# Side-chain preferences at an antibody interface with a PqqD family protein

The target is a PqqD family protein from Bacillota, and the sequence used may represent a single domain of it. The site is a largely helical surface, rich in charged and polar side chains and bordered by loops. The binder is an antibody Fv with a heavy chain (HC) and a light chain (LC). Nothing here is measured in a laboratory: every structure and every outcome is a computational prediction.

Target sequence: MKLKKDLVLRKIAGENIVVPIGKLSQISPMMQITDSTAWLWEQMKDEDFTEDSLVQKVMQHFSGVTQEQAQKDIHDFLDLLDKNYMLENGRPEPKVGVAKIKLTKEQAKMIEKGKK

Starting binder: VH: EVQLLESGGGLVQPGGSLRLSCAASGFTVDDHRMSWVRQAPGKGLEWVSSISLAGGIKYYADSVKGRFTISRDNSKNTLYLQMNSLRAEDTAVYYCARLRWGIVKNKRDGEVWGQGTTVTVSS VL: QAVLTQPASLSASPGASASLTCTLRSGINVGNYGIYWYQQKPGSPPQYLLRYASDSDKQQGSGVPSRFSGSKDASANAGILLISGLQSEDEADYYCMIYYSSAWVFGGGTKLTVL

In silico complex, binder last:
């Protein structure tokens, strides 16, 4: 598994936010994550990973985490990433052009601001 | 009222293909990871494959990797298992299951198994 | 070596208790896993009984009698299913399961005979 390249992690007002850029910004939402999840994100970007490899990284980095809890947390995060179109070769991306026909003027403005 | 119903089993020759279906009722599959589990005649249970909520993450047992493909159509509330290059050792009852992880707070989100569909791979 | 090992068979008398073991492979610590238990009767799908990770992290399956309980024996590296007050309908195959290495892994099963 691998994260898509058009995702940027930023810290805004003390919050960690994953921001989709480029074409992905029309498909994926912004996603707020915890400090521990932001650490995990840095382990996942720019490399291939497996569920097992991420579990081992979590167990090695954090104290007081059981194998089962780490497995559950990684499962939940991977499900969230997949739901939001954030994994390479994951959930098929929806066709973008169909949605633009029905946007209000205000919704179109919001989408264009998010791209910039 | 929560149910899973498998279909698509049958007799097939080695090297053949089958597609299993699992229709869900009483719950929406898109809120759950779904799995296939099989049981050869007179043998124990073997997990075969699982799929993520949105369908983009797929897991396979080593024994079926490269030959089987799990998929879901959430608009039809249905899970699929495409089985290619079938072998005699794939002969089993195939169960569709909603396996649960950890503590389940809502009874309706508990573990669910179908009744199974039989696949026989024989010359 | 199998990830989970269960004895092939066990016999016990009605009204007695049965203790079914699920031993994890050397190098896999039972303390790190929730142990899931299933009952299967001939011609039927498996039925979920319970999960045990610890006394503070456990759950009985819906409608499963309280005479079914889970525990662990850390010295034996094993999960345990205890069935007290055995009844004739408890005669079945019993499977343990864990999530290990991105896979659900079942034990080989134990056939419980109530005589």
């Amino acid at each position: 598994m691998k994260l898509k390249k058009d995702l940027v992690l930023r810290k805004i007002a003390g919050e960690n936010i994953v921001v989709p850029i480029g074409k992905l910004s029309q498909i994926s939402p912004m996603m707020q994550i915890t400090d521990s999840t932001a650490w995990l994100w840095e382990q996942m970007k720019d490399e291939d990973f497996t569920e097992d490899s991420l579990v081992q990284k979590v167990m090695q980095h954090f104290s007081g985490v059981t194998q089962e809890q780490a497995q559950k947390d990684i499962h939940d995060f991977l499900d969230l990433l997949d739901k939001n179109y954030m994994l390479e070769n994951g959930r098929p991306e929806p066709k973008v052009g169909v949605a633009k026909i029905k946007l209000t003027k205000e919704q179109a403005k919001m989408i264009e601001k998010g791209k910039k | 009222e929560v149910q899973l119903l498998e279909s698509g089993g049958g007799l097939v020759q080695p090297g053949g293909s089958l597609r299993l279906s699992c229709a869900a009722s009483g719950f929406t599959v898109d809120d759950h990871r779904m799995s296939w589990v099989r049981q050869a005649p007179g043998k124990g249970l073997e997990w075969v494959s699982s799929i993520s909520l949105a369908g983009g993450i797929k897991y396979y047992a080593d024994s079926v990797k490269g030959r089987f493909t799990i998929s879901r159509d959430n608009s039809k509330n249905t899970l699929y298992l495409q089985m290619n290059s079938l072998r005699a050792e794939d002969t089993a009852v195939y169960y569709c299951a909603r396996l649960r992880w950890g503590i389940v707070k809502n009874k309706r989100d508990g573990e669910v198994w179908g009744q199974g569909t039989t696949v026989t791979v024989s010359s | 070596q199998a990830v989970l090992t269960q004895p092939a068979s066990l016999s016990a008398s009605p009204g007695a208790s049965a203790s079914l073991t699920c031993t994890l492979r050397s190098g896999i610590n039972v303390g790190n896993y929730g142990i899931y238990w299933y009952q299967q009767k001939p011609g039927s799908p498996p039925q979920y009984l319970l999960r045990y990770a610890s006394d503070s992290d456990k759950q009985q399956g819906s409608g499963v009698p309280s005479r079914f309980s889970g525990s662990k024996d850390a010295s034996a590296n094993a999960g345990i299913l205890l069935i007290s007050g055995l009844q004739s309908e408890d005669e079945a195959d019993y499977y343990c399961m864990i999530y290990y290495s991105s896979a659900w892994v079942f034990g080989g099963g134990t056939k419980l005979t109530v005589l």

Residues are numbered sequentially along each chain, and those without an HC or LC label belong to the target. Each round modifies the running best, and its substitutions are carried forward only where stated.

## The heavy chain at target H75, D79 and D82

Round 1 tests HC R33N in CDR-H1, where the arginine forms a salt bridge with D79 and lies against H75, to which it also hydrogen bonds. Adding this substitution should make binding far weaker. The asparagine only grazes those residues, and the binder shifts on the target. A short, neutral amide probably lacks both the reach and the charge to engage D79.

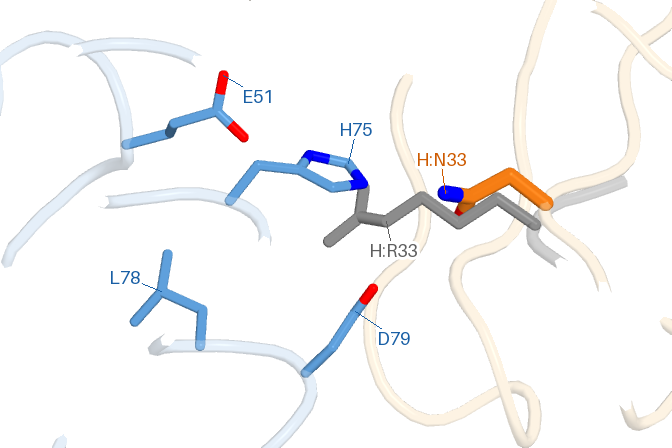
HC R33N is shown near target E51, H75, L78 and D79, with the old side chain gray, the new one orange and target residues blue. The close-ups each come from a single predicted structure, whose polar contacts are dashed; a bond that most other predictions lack is treated as absent in the text.

Round 2 introduces HC G56N in CDR-H2, replacing a glycine whose backbone hydrogen bonds to D82. The binder carrying it is predicted to fall far short of the running best. No reliable bound arrangement emerges, so contacts cannot explain the loss. Glycine may allow a close approach or a backbone conformation that other residues adopt less easily.

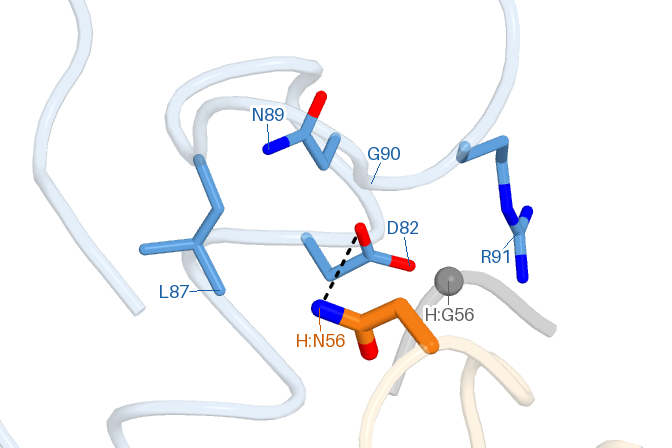
HC G56N is shown with target D82, L87, N89, G90 and R91.

Round 3 pairs HC G56T with HC I57R, changing that same glycine and a neighboring isoleucine that rests against M1, L78, D82 and L87. The double mutant should bind less avidly than the running best. The threonine hydrogen bonds to D82 and meets G90, while the arginine keeps M1 and L78 and forms salt bridges with E51 and D79. HC Y59 gains packing against E51, but the hydrogen bonds from HC S52 to D82 and LC Y99 to E51 disappear, as does the contact of HC A54 with K83. The new charge pairs apparently fail to repay this disruption, although neither substitution can be blamed alone.

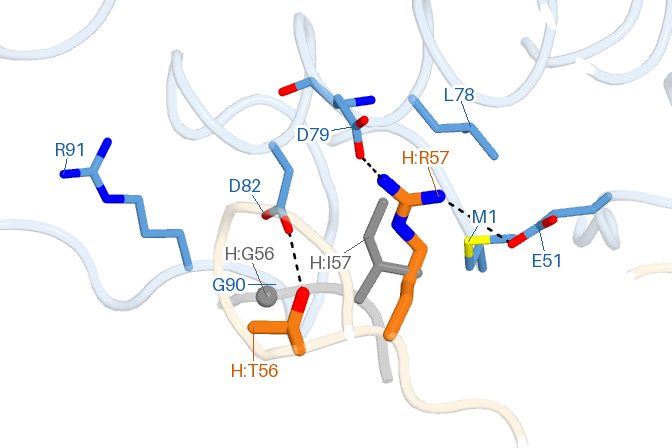
HC G56T and HC I57R are shown among target M1, E51, L78, D79, D82 and G90.

Round 4 evaluates HC S52R, at a CDR-H2 serine that hydrogen bonds to D82. The result is expected to be a much looser binder than the running best. The complex cannot be modelled with confidence, but a plausible inference is that arginine, despite its complementary charge, is too large for a position suited to a small hydroxyl.

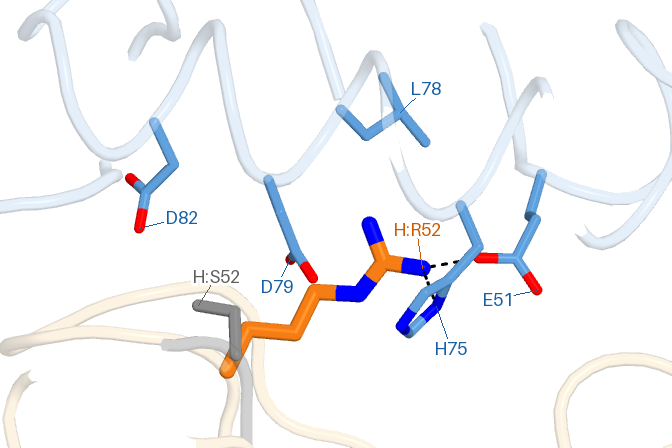
HC S52R is shown beside target E51, H75, L78, D79 and D82.

## CDR-L1 and CDR-H3 along the helix from Q67

Round 5 makes LC Y33T in CDR-L1, where the tyrosine leans on Q67. This substitution should leave binding about the same. The threonine has no persistent contact with the target, which suggests that the ring's contact with Q67 contributes little. The running best keeps its tyrosine.

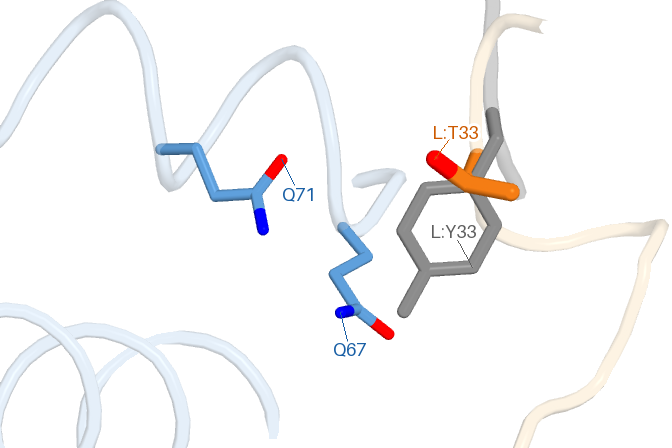
LC Y33T is shown with target Q67 and Q71.

Round 6 introduces HC W101L in CDR-H3, where the tryptophan lies across Q71, K72 and H75. This variant is predicted to outperform the running best by a wide margin, and it takes its place. Leucine retains those contacts and adds E68. Elsewhere, HC R33 gains a hydrogen bond to the H75 backbone and packing against D79, and LC Y36 settles against E68. The smaller hydrophobic side chain probably lets both chains sit more snugly on the helix.

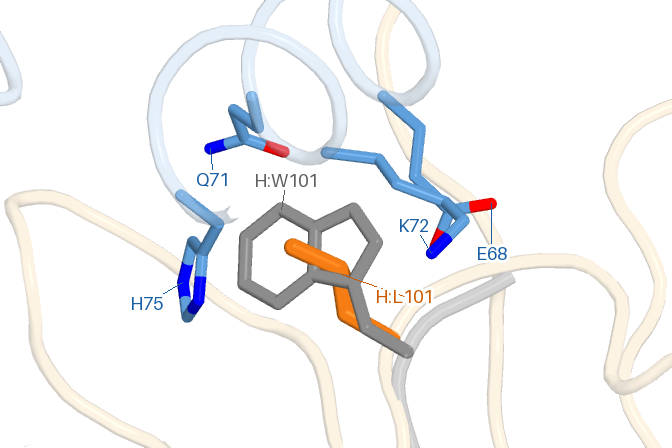
HC W101L is shown against target E68, Q71, K72 and H75, with the old binder superimposed on the new pose.

## CDR-H2 and CDR-L2 at the flanks of the site

Round 7 tests HC S52Y, again replacing the serine that hydrogen bonds to D82. The mutant should bind far less avidly than the running best. As with arginine, no dependable placement of the binder is obtained. Tyrosine offers a hydroxyl, but at the end of a large ring, so bulk is the likeliest problem common to both replacements.

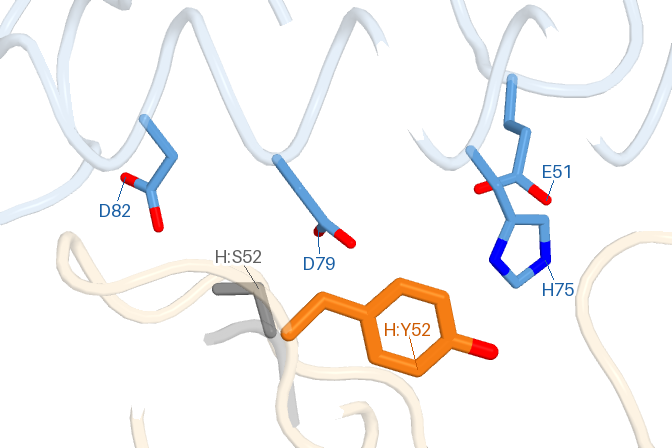
HC S52Y is overlaid on the earlier design's pose, near target E51, H75, D79 and D82.

Round 8 combines HC G56A with LC A53H. The glycine bonds to D82 through its backbone, whereas the CDR-L2 alanine only brushes E68. The resulting binder is predicted to be much looser than the running best. HC A56 keeps the backbone bond and touches G90, and LC H53 contacts T66 and E68, but HC A54 loses K83. Even a methyl group may displace CDR-H2, though the histidine could also be responsible.

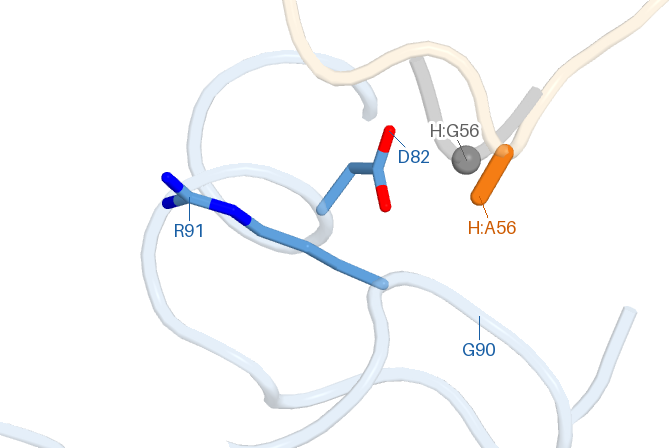
HC G56A is shown beside target D82, G90 and R91.

Round 9 changes the same D82-bonded glycine on its own, with HC G56E. Adding it should weaken binding greatly. The glutamate meets G90, but the backbone bond to D82 is gone, HC A54 loses K83 and HC I57 loses L78. Repulsion from D82 may contribute, yet the neutral replacements also occur in poorer variants, so the broader inference is that this position accommodates side chains badly.

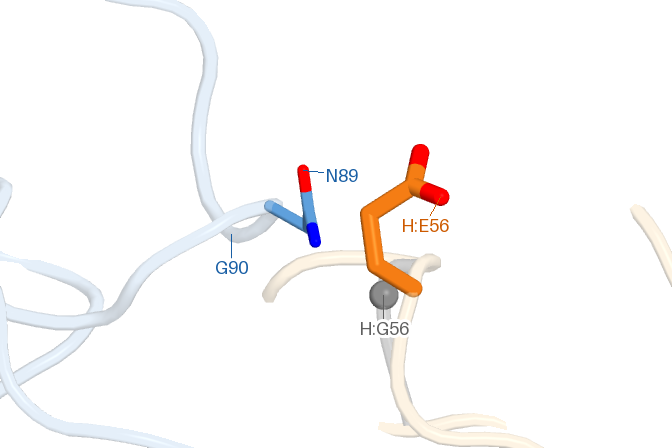
HC G56E is shown near target N89 and G90, with the old binder superimposed on the new pose.

## Contacts around target Q67, D79 and K83

Round 10 makes LC N32Q in CDR-L1, where the asparagine rests against Q67. The binder carrying it is predicted to outperform the running best, and the substitution is carried forward. The glutamine still contacts Q67 and hydrogen bonds to its backbone, while its own backbone bonds to those of Q67 and E68. LC S102 also gains a hydrogen bond to E51. The extra methylene plausibly lets the amide reach the target's main chain near the start of the helix.

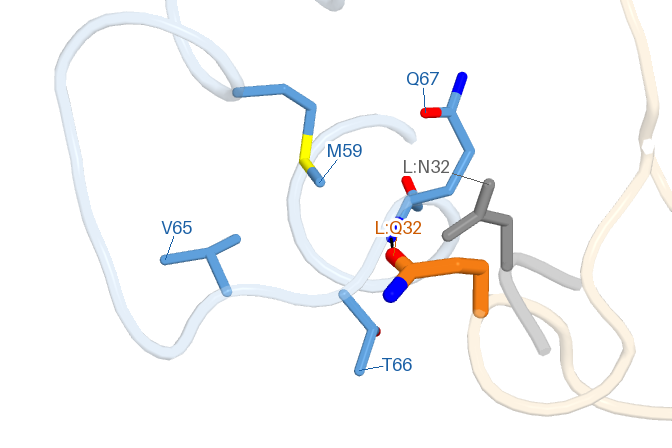
LC N32Q is shown with target M59, V65, T66 and Q67.

Round 11 joins HC V29F in CDR-H1 with HC L53M in CDR-H2. The valine has no stable target contact, and the leucine lies against D79. This mutant should bind more avidly than the running best, and both substitutions are retained. The methionine keeps the D79 contact and adds a hydrogen bond to it through the binder's backbone, while the phenylalanine makes no lasting contact. A flexible, unbranched side chain may ease the approach of CDR-H2, but phenylalanine could act indirectly on loop shape, and the two effects are not separated.

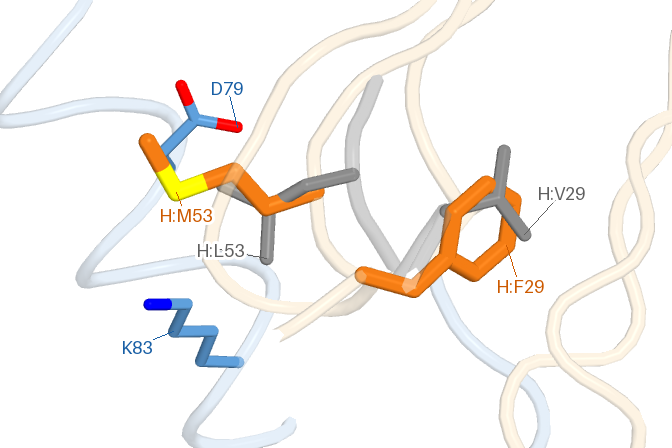
HC L53M and HC V29F are shown with target D79 and K83.

Round 12 evaluates HC A54K together with LC Y33W. The alanine nestles against D82, K83 and R91, and the tyrosine against Q67. The product is expected to be a looser binder than the running best. The lysine keeps K83 and R91 but loses D82, while the tryptophan spans Q67 and Q71. The backbone bond from HC M53 to D79 and the packing of LC Y36 against E68 both vanish. A positive charge beside two basic residues is a likely liability, although the larger ring may share the cost.

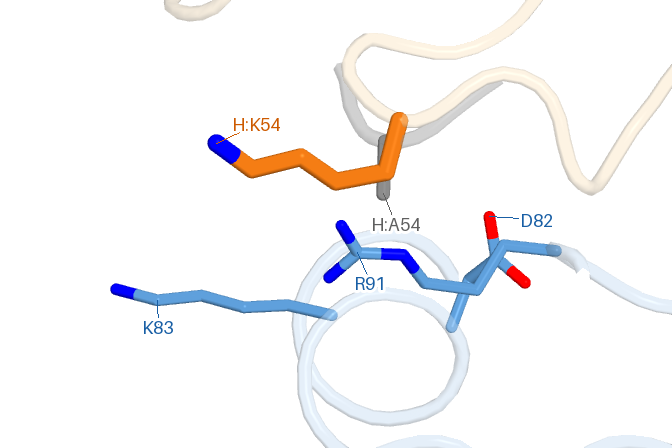
HC A54K is shown among target D82, K83 and R91.

Round 13 pairs HC I57K with LC Q32L. The isoleucine contacts M1, L78, D82 and L87, and the glutamine bonds to the target backbone at Q67 and E68. Together these substitutions should make binding far weaker. No trustworthy complex is available to apportion the loss. Chemically, lysine brings a charge to a mostly nonpolar patch and leucine removes a hydrogen-bonding amide, and either might be harmful.

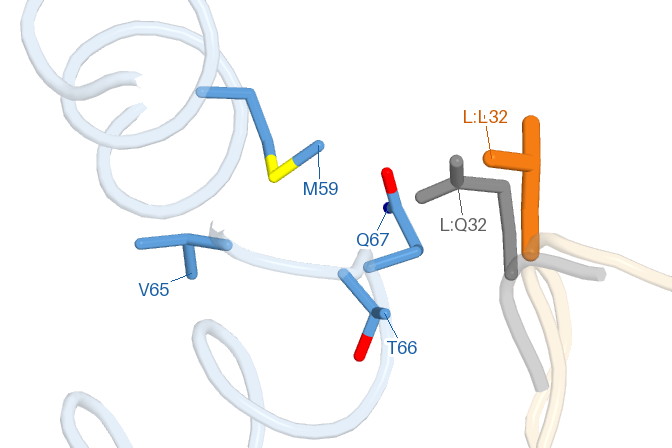
LC Q32L is overlaid on the earlier design's pose, near target M59, V65, T66 and Q67.

## CDR-L3 at target D52

Round 14 tests LC S101N, at a CDR-L3 serine that hydrogen bonds to D52. This variant is predicted to roughly match the running best, which stays unchanged. The asparagine makes only glancing contact with D52 and Q71, so the serine's hydrogen bond appears dispensable, perhaps because water can satisfy the same groups.

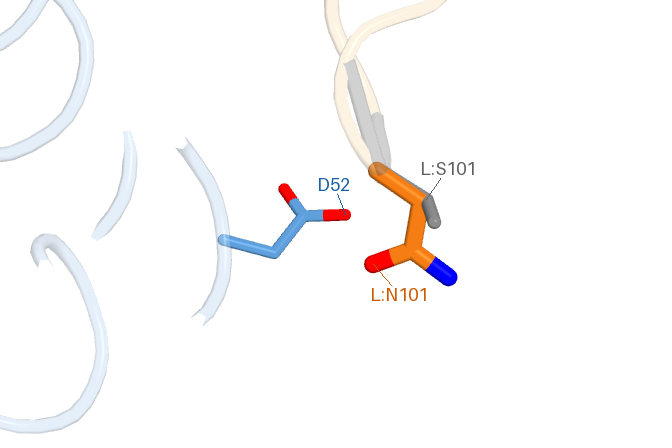
LC S101N is shown beside target D52.

## The interface as a whole

The overall best design is that of round 11, which carries HC V29F, HC L53M, HC W101L and LC N32Q. Its interface is modelled with confidence, and it is predicted to bind far better than the starting binder.

Final binder: VH: EVQLLESGGGLVQPGGSLRLSCAASGFTFDDHRMSWVRQAPGKGLEWVSSISMAGGIKYYADSVKGRFTISRDNSKNTLYLQMNSLRAEDTAVYYCARLRLGIVKNKRDGEVWGQGTTVTVSS VL: QAVLTQPASLSASPGASASLTCTLRSGINVGQYGIYWYQQKPGSPPQYLLRYASDSDKQQGSGVPSRFSGSKDASANAGILLISGLQSEDEADYYCMIYYSSAWVFGGGTKLTVL

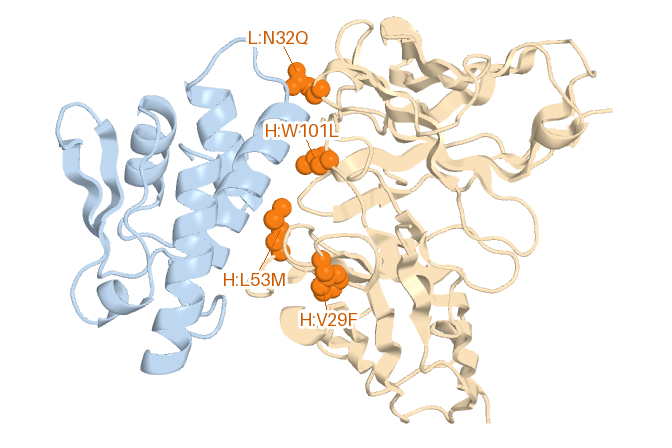
The whole final complex is shown with the target pale blue, the binder pale orange and the side chains that differ from the start as orange spheres.

The predictions favor a heavy chain that fits closely around H75, D79 and D82. They prefer a long, positively charged arginine at HC 33, which in the final design forms salt bridges with E51 and D79. At D82 they favor a small hydroxyl at HC 52 and glycine at HC 56. Paired substitutions give less direct support for alanine at HC 54, a nonpolar isoleucine at HC 57, and methionine at HC 53 together with phenylalanine at HC 29.

Toward the start of the same helix, the predictions favor leucine over tryptophan at HC 101 and a glutamine at LC 32 that reaches the target backbone, while LC G34, LC Y36 and LC R51 engage E68. LC 33 tolerates threonine and LC 101 tolerates asparagine, without predicted gain. The changes to avoid are bulk at HC 52, a side chain at HC 56, a short neutral residue at HC 33 and, more tentatively, positive charge at HC 54 or HC 57. Across the series, variants that add contacts while preserving the existing network are predicted to fare better than those that gain new contacts at its expense.